# Substitutions in a minibinder against Acidilobus adenylate cyclase

The target is an adenylate cyclase from Acidilobus, or possibly one domain of it. The binding site covers a helix and its neighbouring strands and loops.

Target sequence: MDHVEVEVKLRVPCSQLELIANRAIQAGGKVEGPLEEIDVYYQHPCRDLKVSDEALRVRYVNGSPRSITYKGPREAGQFKARREVIVDVGSDPDVLLRQLGFEPAIRVSKARTYIRLGNVELTLDNVEGLGCFVEVESLRGKDEDVSAAIKALDIRGEVVNRTYAELVAELSSGSVRST

Starting 75-residue binder: MKIKIKNLSKEEIIEELKKVLKRIEEAEKSGNEEELEKLFNYLYSLLKYVNGKNWPMPFGAIFGAQKLIKELKEA

A model of the two together, with the target as the first chain:
Amino acid sequence: MDHVEVEVKLRVPCSQLELIANRAIQAGGKVEGPLEEIDVYYQHPCRDLKVSDEALRVRYVNGSPRSITYKGPREAGQFKARREVIVDVGSDPDVLLRQLGFEPAIRVSKARTYIRLGNVELTLDNVEGLGCFVEVESLRGKDEDVSAAIKALDIRGEVVNRTYAELVAELSSGSVRST
Amino acid sequence: MKIKIKNLSKEEIIEELKKVLKRIEEAEKSGNEEELEKLFNYLYSLLKYVNGKNWPMPFGAIFGAQKLIKELKEA
């Protein structure tokens, strides 16, 4: 599927995920999860995807491959917007990618709960090594859907413009960085 | 808040659930995140005691406690 992802990521105390979930459920939200998601981000053999602000990701859910996703460069706007191309998979694409010269670079592991509420999908994340986050995505690709949900659910947190992959990479870089 | 969770009657379970939910509400109003964390950990222990299994994070404990109070009252 090819679409524009419109969302915001907020870092929150983990206790706040319960409060947000309660408000969303009481407002009629439909819940799926928690699911264990492992995202493996690949390096391209000839193109530096970090420089071009692109990403290639394979997602595993509860240990099974689910999808391979291309993400295009981030676009300016009130909330994060980037083109996504998603291909569902039934088998692990890792060997195929490696044979073509792609190499795994960053692994992000999280427990994720999805809540579908009106025009948005919330994801409540406990990300290994990073802590707790909430993402609010418009199902219609509209900024106002995200703003309305944040207000209606009283979501309070620090807006994070970095991806999980970038934050995980910083942990490795930070731990080896010295004067 | 260190309360031993054993040998609780139905009425004591209801009262403890109500107390912790009220304290969560108060801690939310005051913005006391450290107290919220402690209260949710205690709530999970109460739910584990009653249900016999761990409460899955990160959602639904408040709703689960409210539902349990209702079910225990109707028994």

All structures and binding outcomes here are computed, not measured. Each candidate carries substitutions in the binder and is compared with the template, the best design so far.

## Phe59Tyr

Q: Is my colleague right that Phe59Tyr weakens predicted binding?

A: Yes. In the template, this loop residue packs against target Thr113, and its backbone hydrogen-bonds to target Glu18. Tyrosine adds only a hydroxyl, yet no reliable complex emerges.

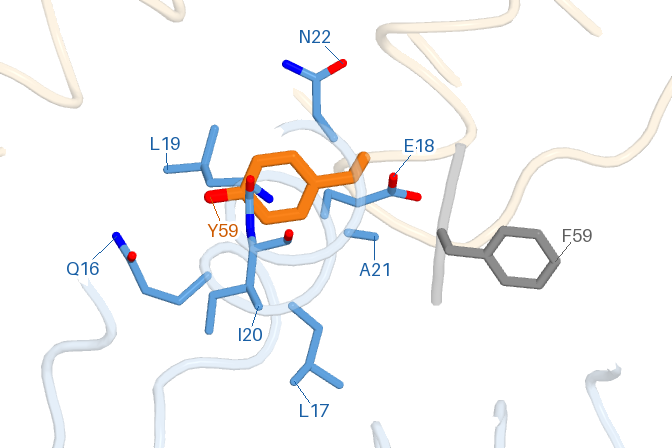
Phe59Tyr overlaid on the template's pose near target Leu17, Glu18 and Ala21, with the old side chain gray, the new orange and target residues blue. The close-ups each come from a single predicted structure, whose polar contacts are dashed; the text goes by what most predictions agree on, which may be fewer bonds.

## Gly60Ser/Phe63Asp

Q: Say we engineer Gly60Ser/Phe63Asp. Predicted gain, loss or no real change?

A: Loss, with an uncertain binding position. Loop residue Gly60 offers its backbone to target Glu18, while Phe63 in helix 3 rests on target Ile25. Serine might crowd the loop, and charged aspartate poorly suits a hydrophobic partner; either could be responsible.

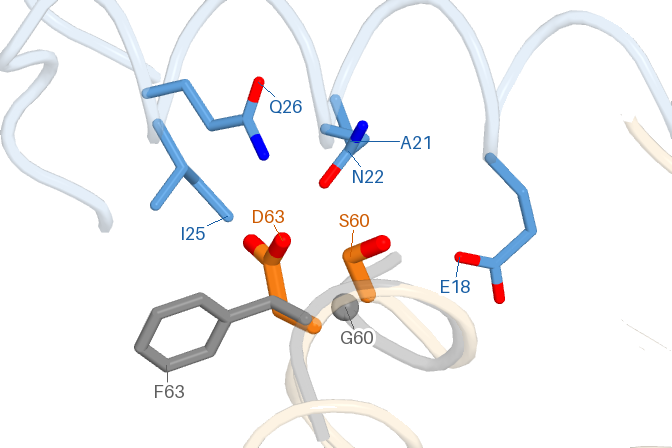
Gly60Ser/Phe63Asp overlaid on the template's pose near target Glu18, Asn22 and Ile25.

## Phe40Tyr

Q: Briefly: Phe40Tyr and predicted binding?

A: Impairs it. Phe40 in helix 2 lies against target Ser15, Glu18 and Leu19. The candidate cannot be placed confidently, perhaps because the hydroxyl lacks room or a partner.

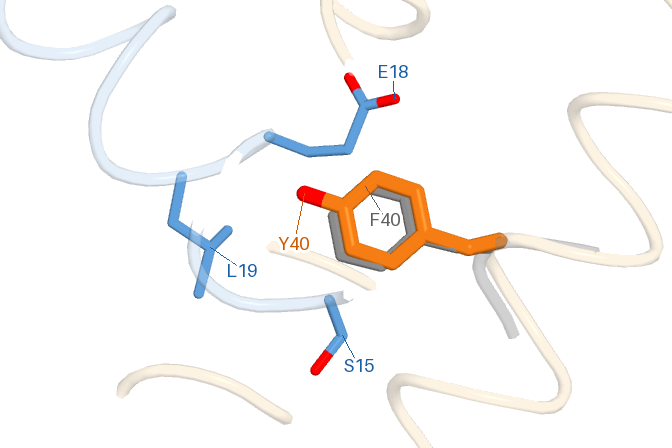
Phe40Tyr with target Ser15, Glu18 and Leu19.

## Phe63Tyr

Q: My colleague expects Phe63Tyr to bind more poorly. Does the prediction agree?

A: No, predicted binding is stronger. Both rings pack against target Ile25, so the contacts do not explain the gain. Tyr63 enters the template.

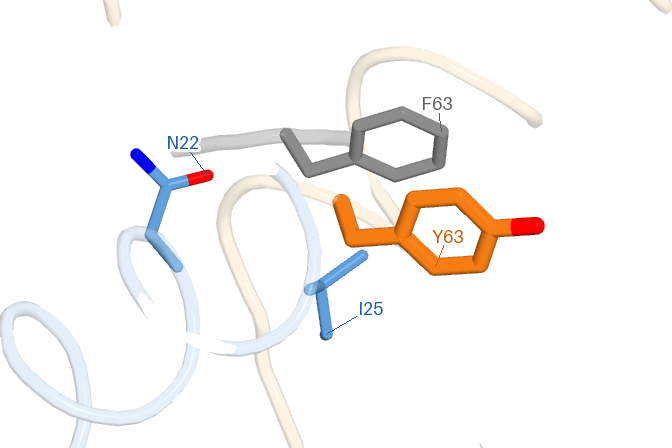
Phe63Tyr with target Asn22 and Ile25.

## Phe59Tyr on the Tyr63 template

Q: Suppose we now introduce Phe59Tyr. Predicted gain, loss or neither?

A: A large loss. In this template Phe59 only grazes target Glu18 and Thr113, and the tyrosine version again yields no dependable pose.

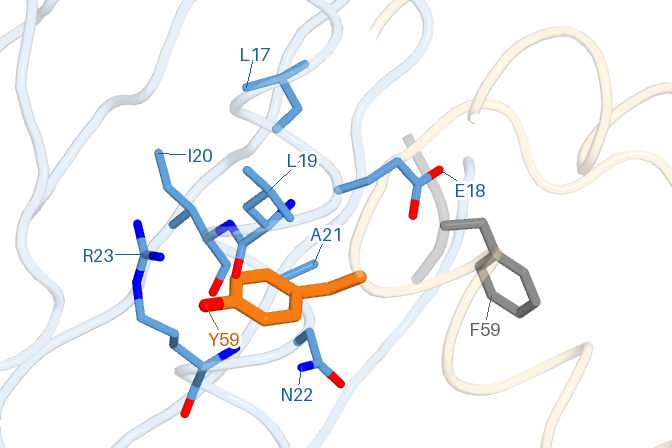
Phe59Tyr overlaid on the template's pose near target Leu17, Glu18 and Ala21.

## Glu33Leu/Phe59His

Q: In short: Glu33Leu/Phe59His and modelled binding?

A: Greatly impairs it, leaving the pose unresolved. Glu33 in helix 2 hydrogen-bonds to target Ser15 and Gln16, which a leucine side chain cannot do. Histidine also puts a smaller, more polar ring in the loop. The effects cannot be separated.

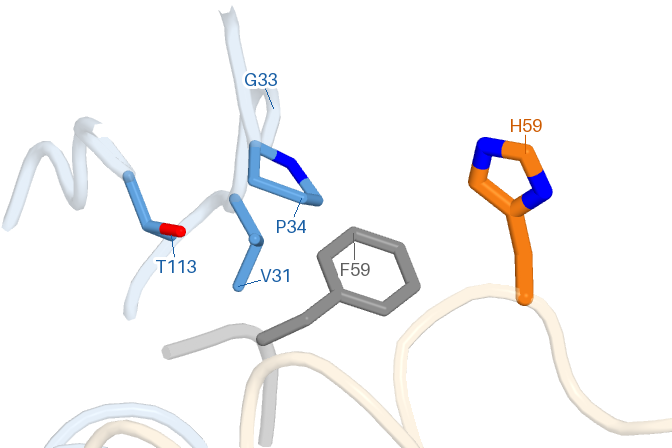
Phe59His overlaid on the template's pose near target Val31, Pro34 and Thr113.

## Leu36Ala/Tyr63Gln

Q: Is it true that Leu36Ala/Tyr63Gln is predicted to bind less well?

A: Yes, far less well, and no convincing complex forms. Leu36 in helix 2 brushes target Ser15, Gln16 and Leu19, while Tyr63 covers target Ile25. Both substitutions remove nonpolar surface, a plausible shared cost.

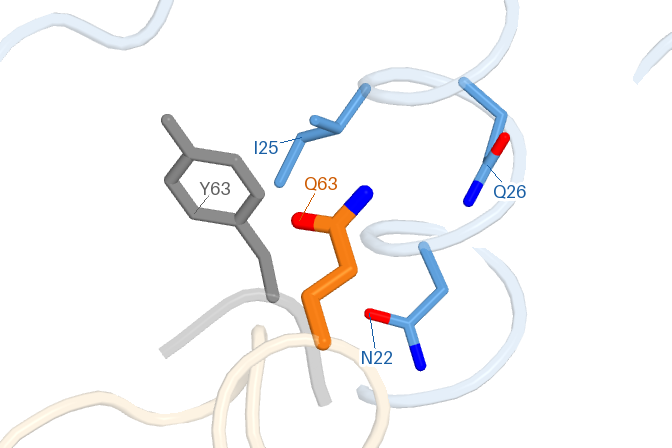
Tyr63Gln with target Asn22, Ile25 and Gln26.

## Glu28Asp/Phe59Tyr

Q: Say we build Glu28Asp/Phe59Tyr. What happens to predicted binding?

A: It gains. In helix 1, the shorter Asp28 keeps glutamate's packing on target Leu19 but gives up its salt bridge to target Arg23. Tyr59 now packs against target Leu17, Glu18, Thr113 and Leu124, where phenylalanine made only glancing contact.

Phe59Tyr alone fares badly on this same template, so Asp28 makes the difference in that background, perhaps by letting the binder settle differently. Whether Asp28 helps without Tyr59 is untested. Both are carried forward.

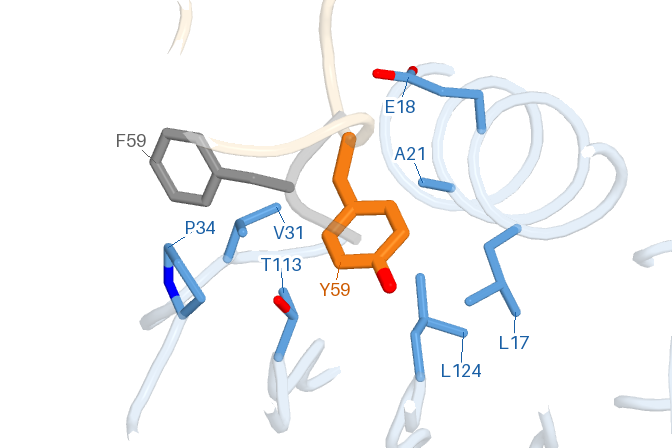
Phe59Tyr with target Leu17, Glu18, Thr113 and Leu124.

## Val20Ala

Q: Briefly: Val20Ala and computed binding?

A: Greatly improves it. Neither residue at this helix 1 position touches the target consistently, so contacts offer no explanation. A smaller side chain might adjust the binder's own packing. Ala20 joins the template.

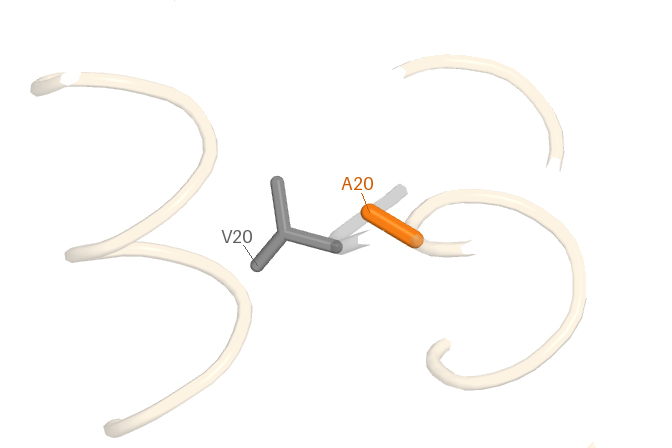
Val20Ala, with no target residue close enough to draw.

## Gln66Ser

Q: My colleague thinks Gln66Ser lowers predicted affinity. Is that so?

A: Yes, sharply. Gln66 in helix 3 hydrogen-bonds to target Gln26. Serine is also polar but probably too short to reach, and the candidate has no trustworthy pose.

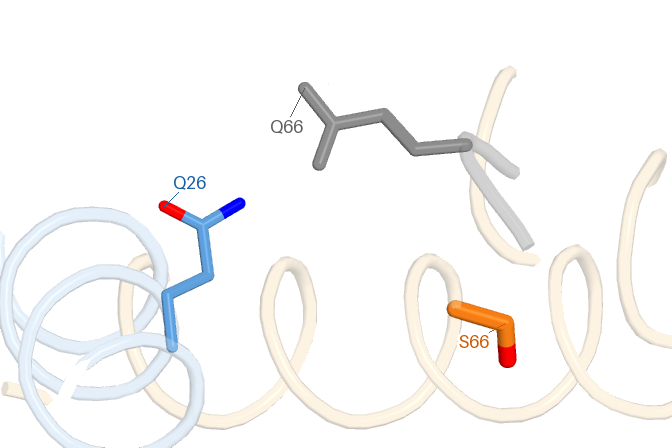
Gln66Ser overlaid on the template's pose near target Gln26.

## Asn51Tyr

Q: Say we engineer Asn51Tyr. Predicted gain, loss or no real change?

A: Gain. This helix 2 position makes no lasting target contact before or after. However, binder Tyr63 now also packs against target Gln26, suggesting an indirect effect. Tyr51 is kept.

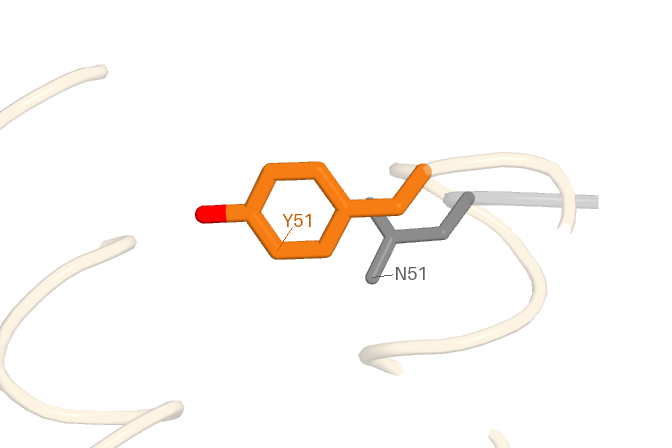
Asn51Tyr, with no target residue close enough to draw.

## Ala61His/Ile62Gln

Q: Ala61His/Ile62Gln and predicted binding?

A: Greatly impairs it. At the start of helix 3, His61 retains alanine's backbone hydrogen bond to target Glu18 and adds side-chain bonding and packing there. Gln62 still touches target Asn22 but loses isoleucine's backbone bond to it.

Elsewhere, binder Asp28 gains a salt bridge to target Arg23 but loses its hydrogen bond to target Gln16, and binder Glu37 and Phe40 leave target Ser15. The local additions may come at the price of a shifted interface.

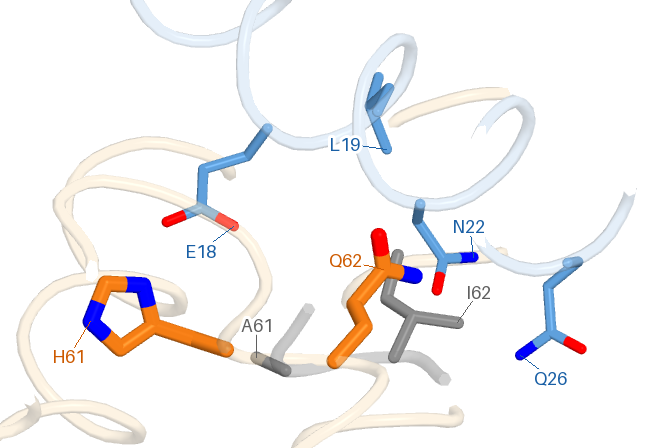
Ala61His/Ile62Gln with target Glu18, Leu19 and Asn22.

## Ile62Leu

Q: Does Ile62Leu bind more poorly in the model, as my colleague suspects?

A: Yes. Leucine packs against target Asn22 and newly reaches target Leu19, but the backbone bond to Asn22 disappears, as does binder Tyr63's packing on target Gln26. Isoleucine's shape may seat helix 3 better.

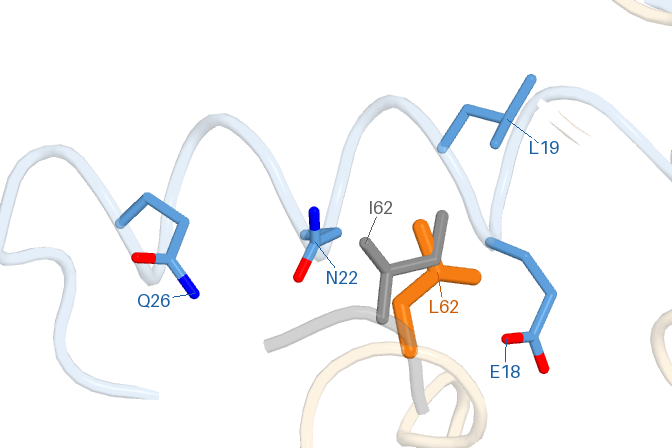
Ile62Leu with target Leu19, Asn22 and Gln26.

## Asp28Glu/Tyr63Ala

Q: Suppose we make Asp28Glu/Tyr63Ala. Predicted gain, loss or neither?

A: Loss. By now Asp28 hydrogen-bonds to target Gln16 and forms a salt bridge with target Arg156. Glu28 trades these for a bridge to target Arg23, keeps touching target Leu19, and sits near the like charge of target Asp154.

Ala63 keeps the backbone bond to target Asn22 but loses the ring's packing on target Ile25 and Gln26. Binder Glu33 gains packing on target Ser15. Either substitution could account for the decline.

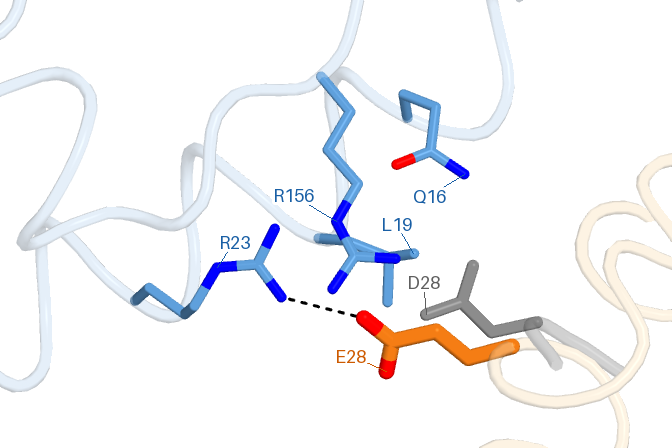
Asp28Glu with target Gln16, Leu19, Arg23 and Arg156.

## Glu33Leu/Ile62Tyr

Q: Briefly: Glu33Leu/Ile62Tyr and expected binding?

A: Severely impairs it, with no credible pose. Glu33 packs on target Pro13 and hydrogen-bonds to target Ser15, while Ile62 sits against target Asn22. Losing the carboxylate, adding a bulky ring, or both may be the cause.

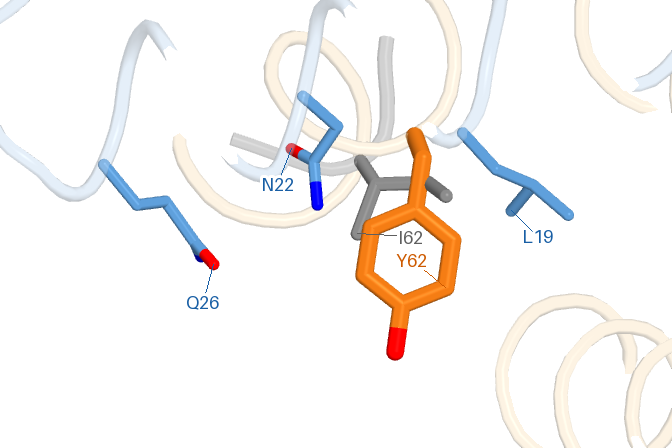
Ile62Tyr with target Leu19, Asn22 and Gln26.

## Pro58Gln

Q: Is my colleague right that Pro58Gln weakens predicted binding?

A: Yes, greatly, and the binder's placement becomes uncertain. Loop residue Pro58 nestles against target Val31, Gly33, Pro34 and Thr113. Flexible, polar glutamine probably sacrifices both this fit and proline's restraint on the loop.

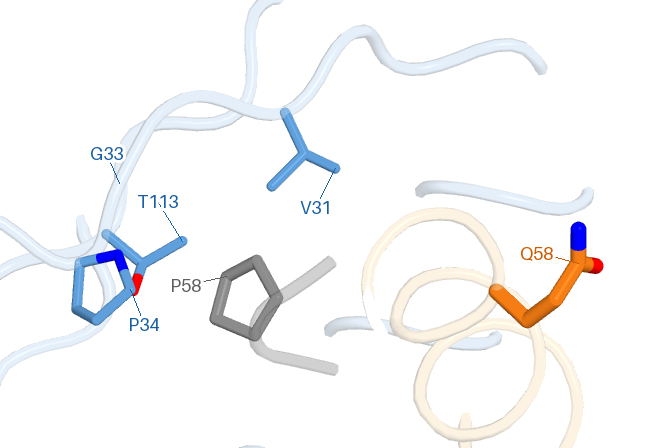
Pro58Gln overlaid on the template's pose near target Val31, Gly33, Pro34 and Thr113.

## The resulting design

The best design carries Val20Ala/Glu28Asp/Asn51Tyr/Phe59Tyr/Phe63Tyr. It is predicted to bind far better than the start, with a confidently modelled interface.

Final sequence: MKIKIKNLSKEEIIEELKKALKRIEEADKSGNEEELEKLFNYLYSLLKYVYGKNWPMPYGAIYGAQKLIKELKEA

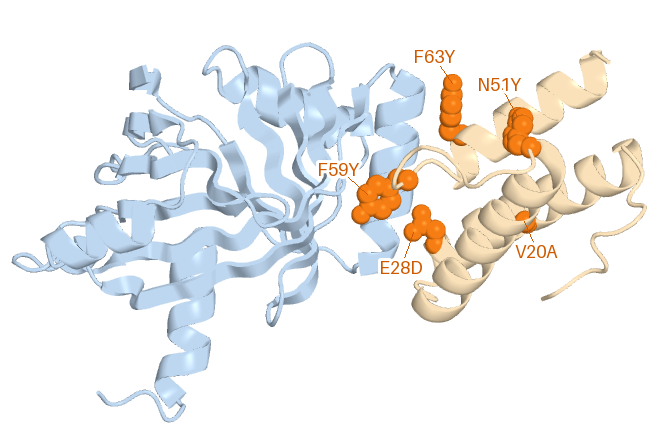
The final complex, with the target pale blue, the binder pale orange and side chains that differ from the start as orange spheres.

## What this target wants

The predictions favor a binder that surrounds target Glu18, with hydrogen bonds from its Tyr44 and the backbone of Gly60 and Ala61, and packing from Phe40. In the binder's loop, they favor nonpolar and aromatic surface: Met57 on target Ile25 and Val31, rigid Pro58 beside target Pro34, and Tyr59 against target Leu17, Ala21, Thr113 and Leu124. That tyrosine succeeds only alongside Asp28.

Helix 3 does best with branched Ile62 at target Asn22, aromatic Tyr63 over target Ile25 and Gln26, and long, polar Gln66 reaching Gln26. At the other end of the site, the favored design places short, acidic Asp28 by target Gln16 and Arg156, and Glu33 at target Ser15. Binder Ala20 and Tyr51 help without steady target contact.

The predictions argue against tyrosine at binder position 40, glutamine at 58, leucine at 62 and serine at 66. Removing the ring at 63 or the acid at 33, or enlarging 60 or 61, also looks unfavorable, though these changes appear only in pairs.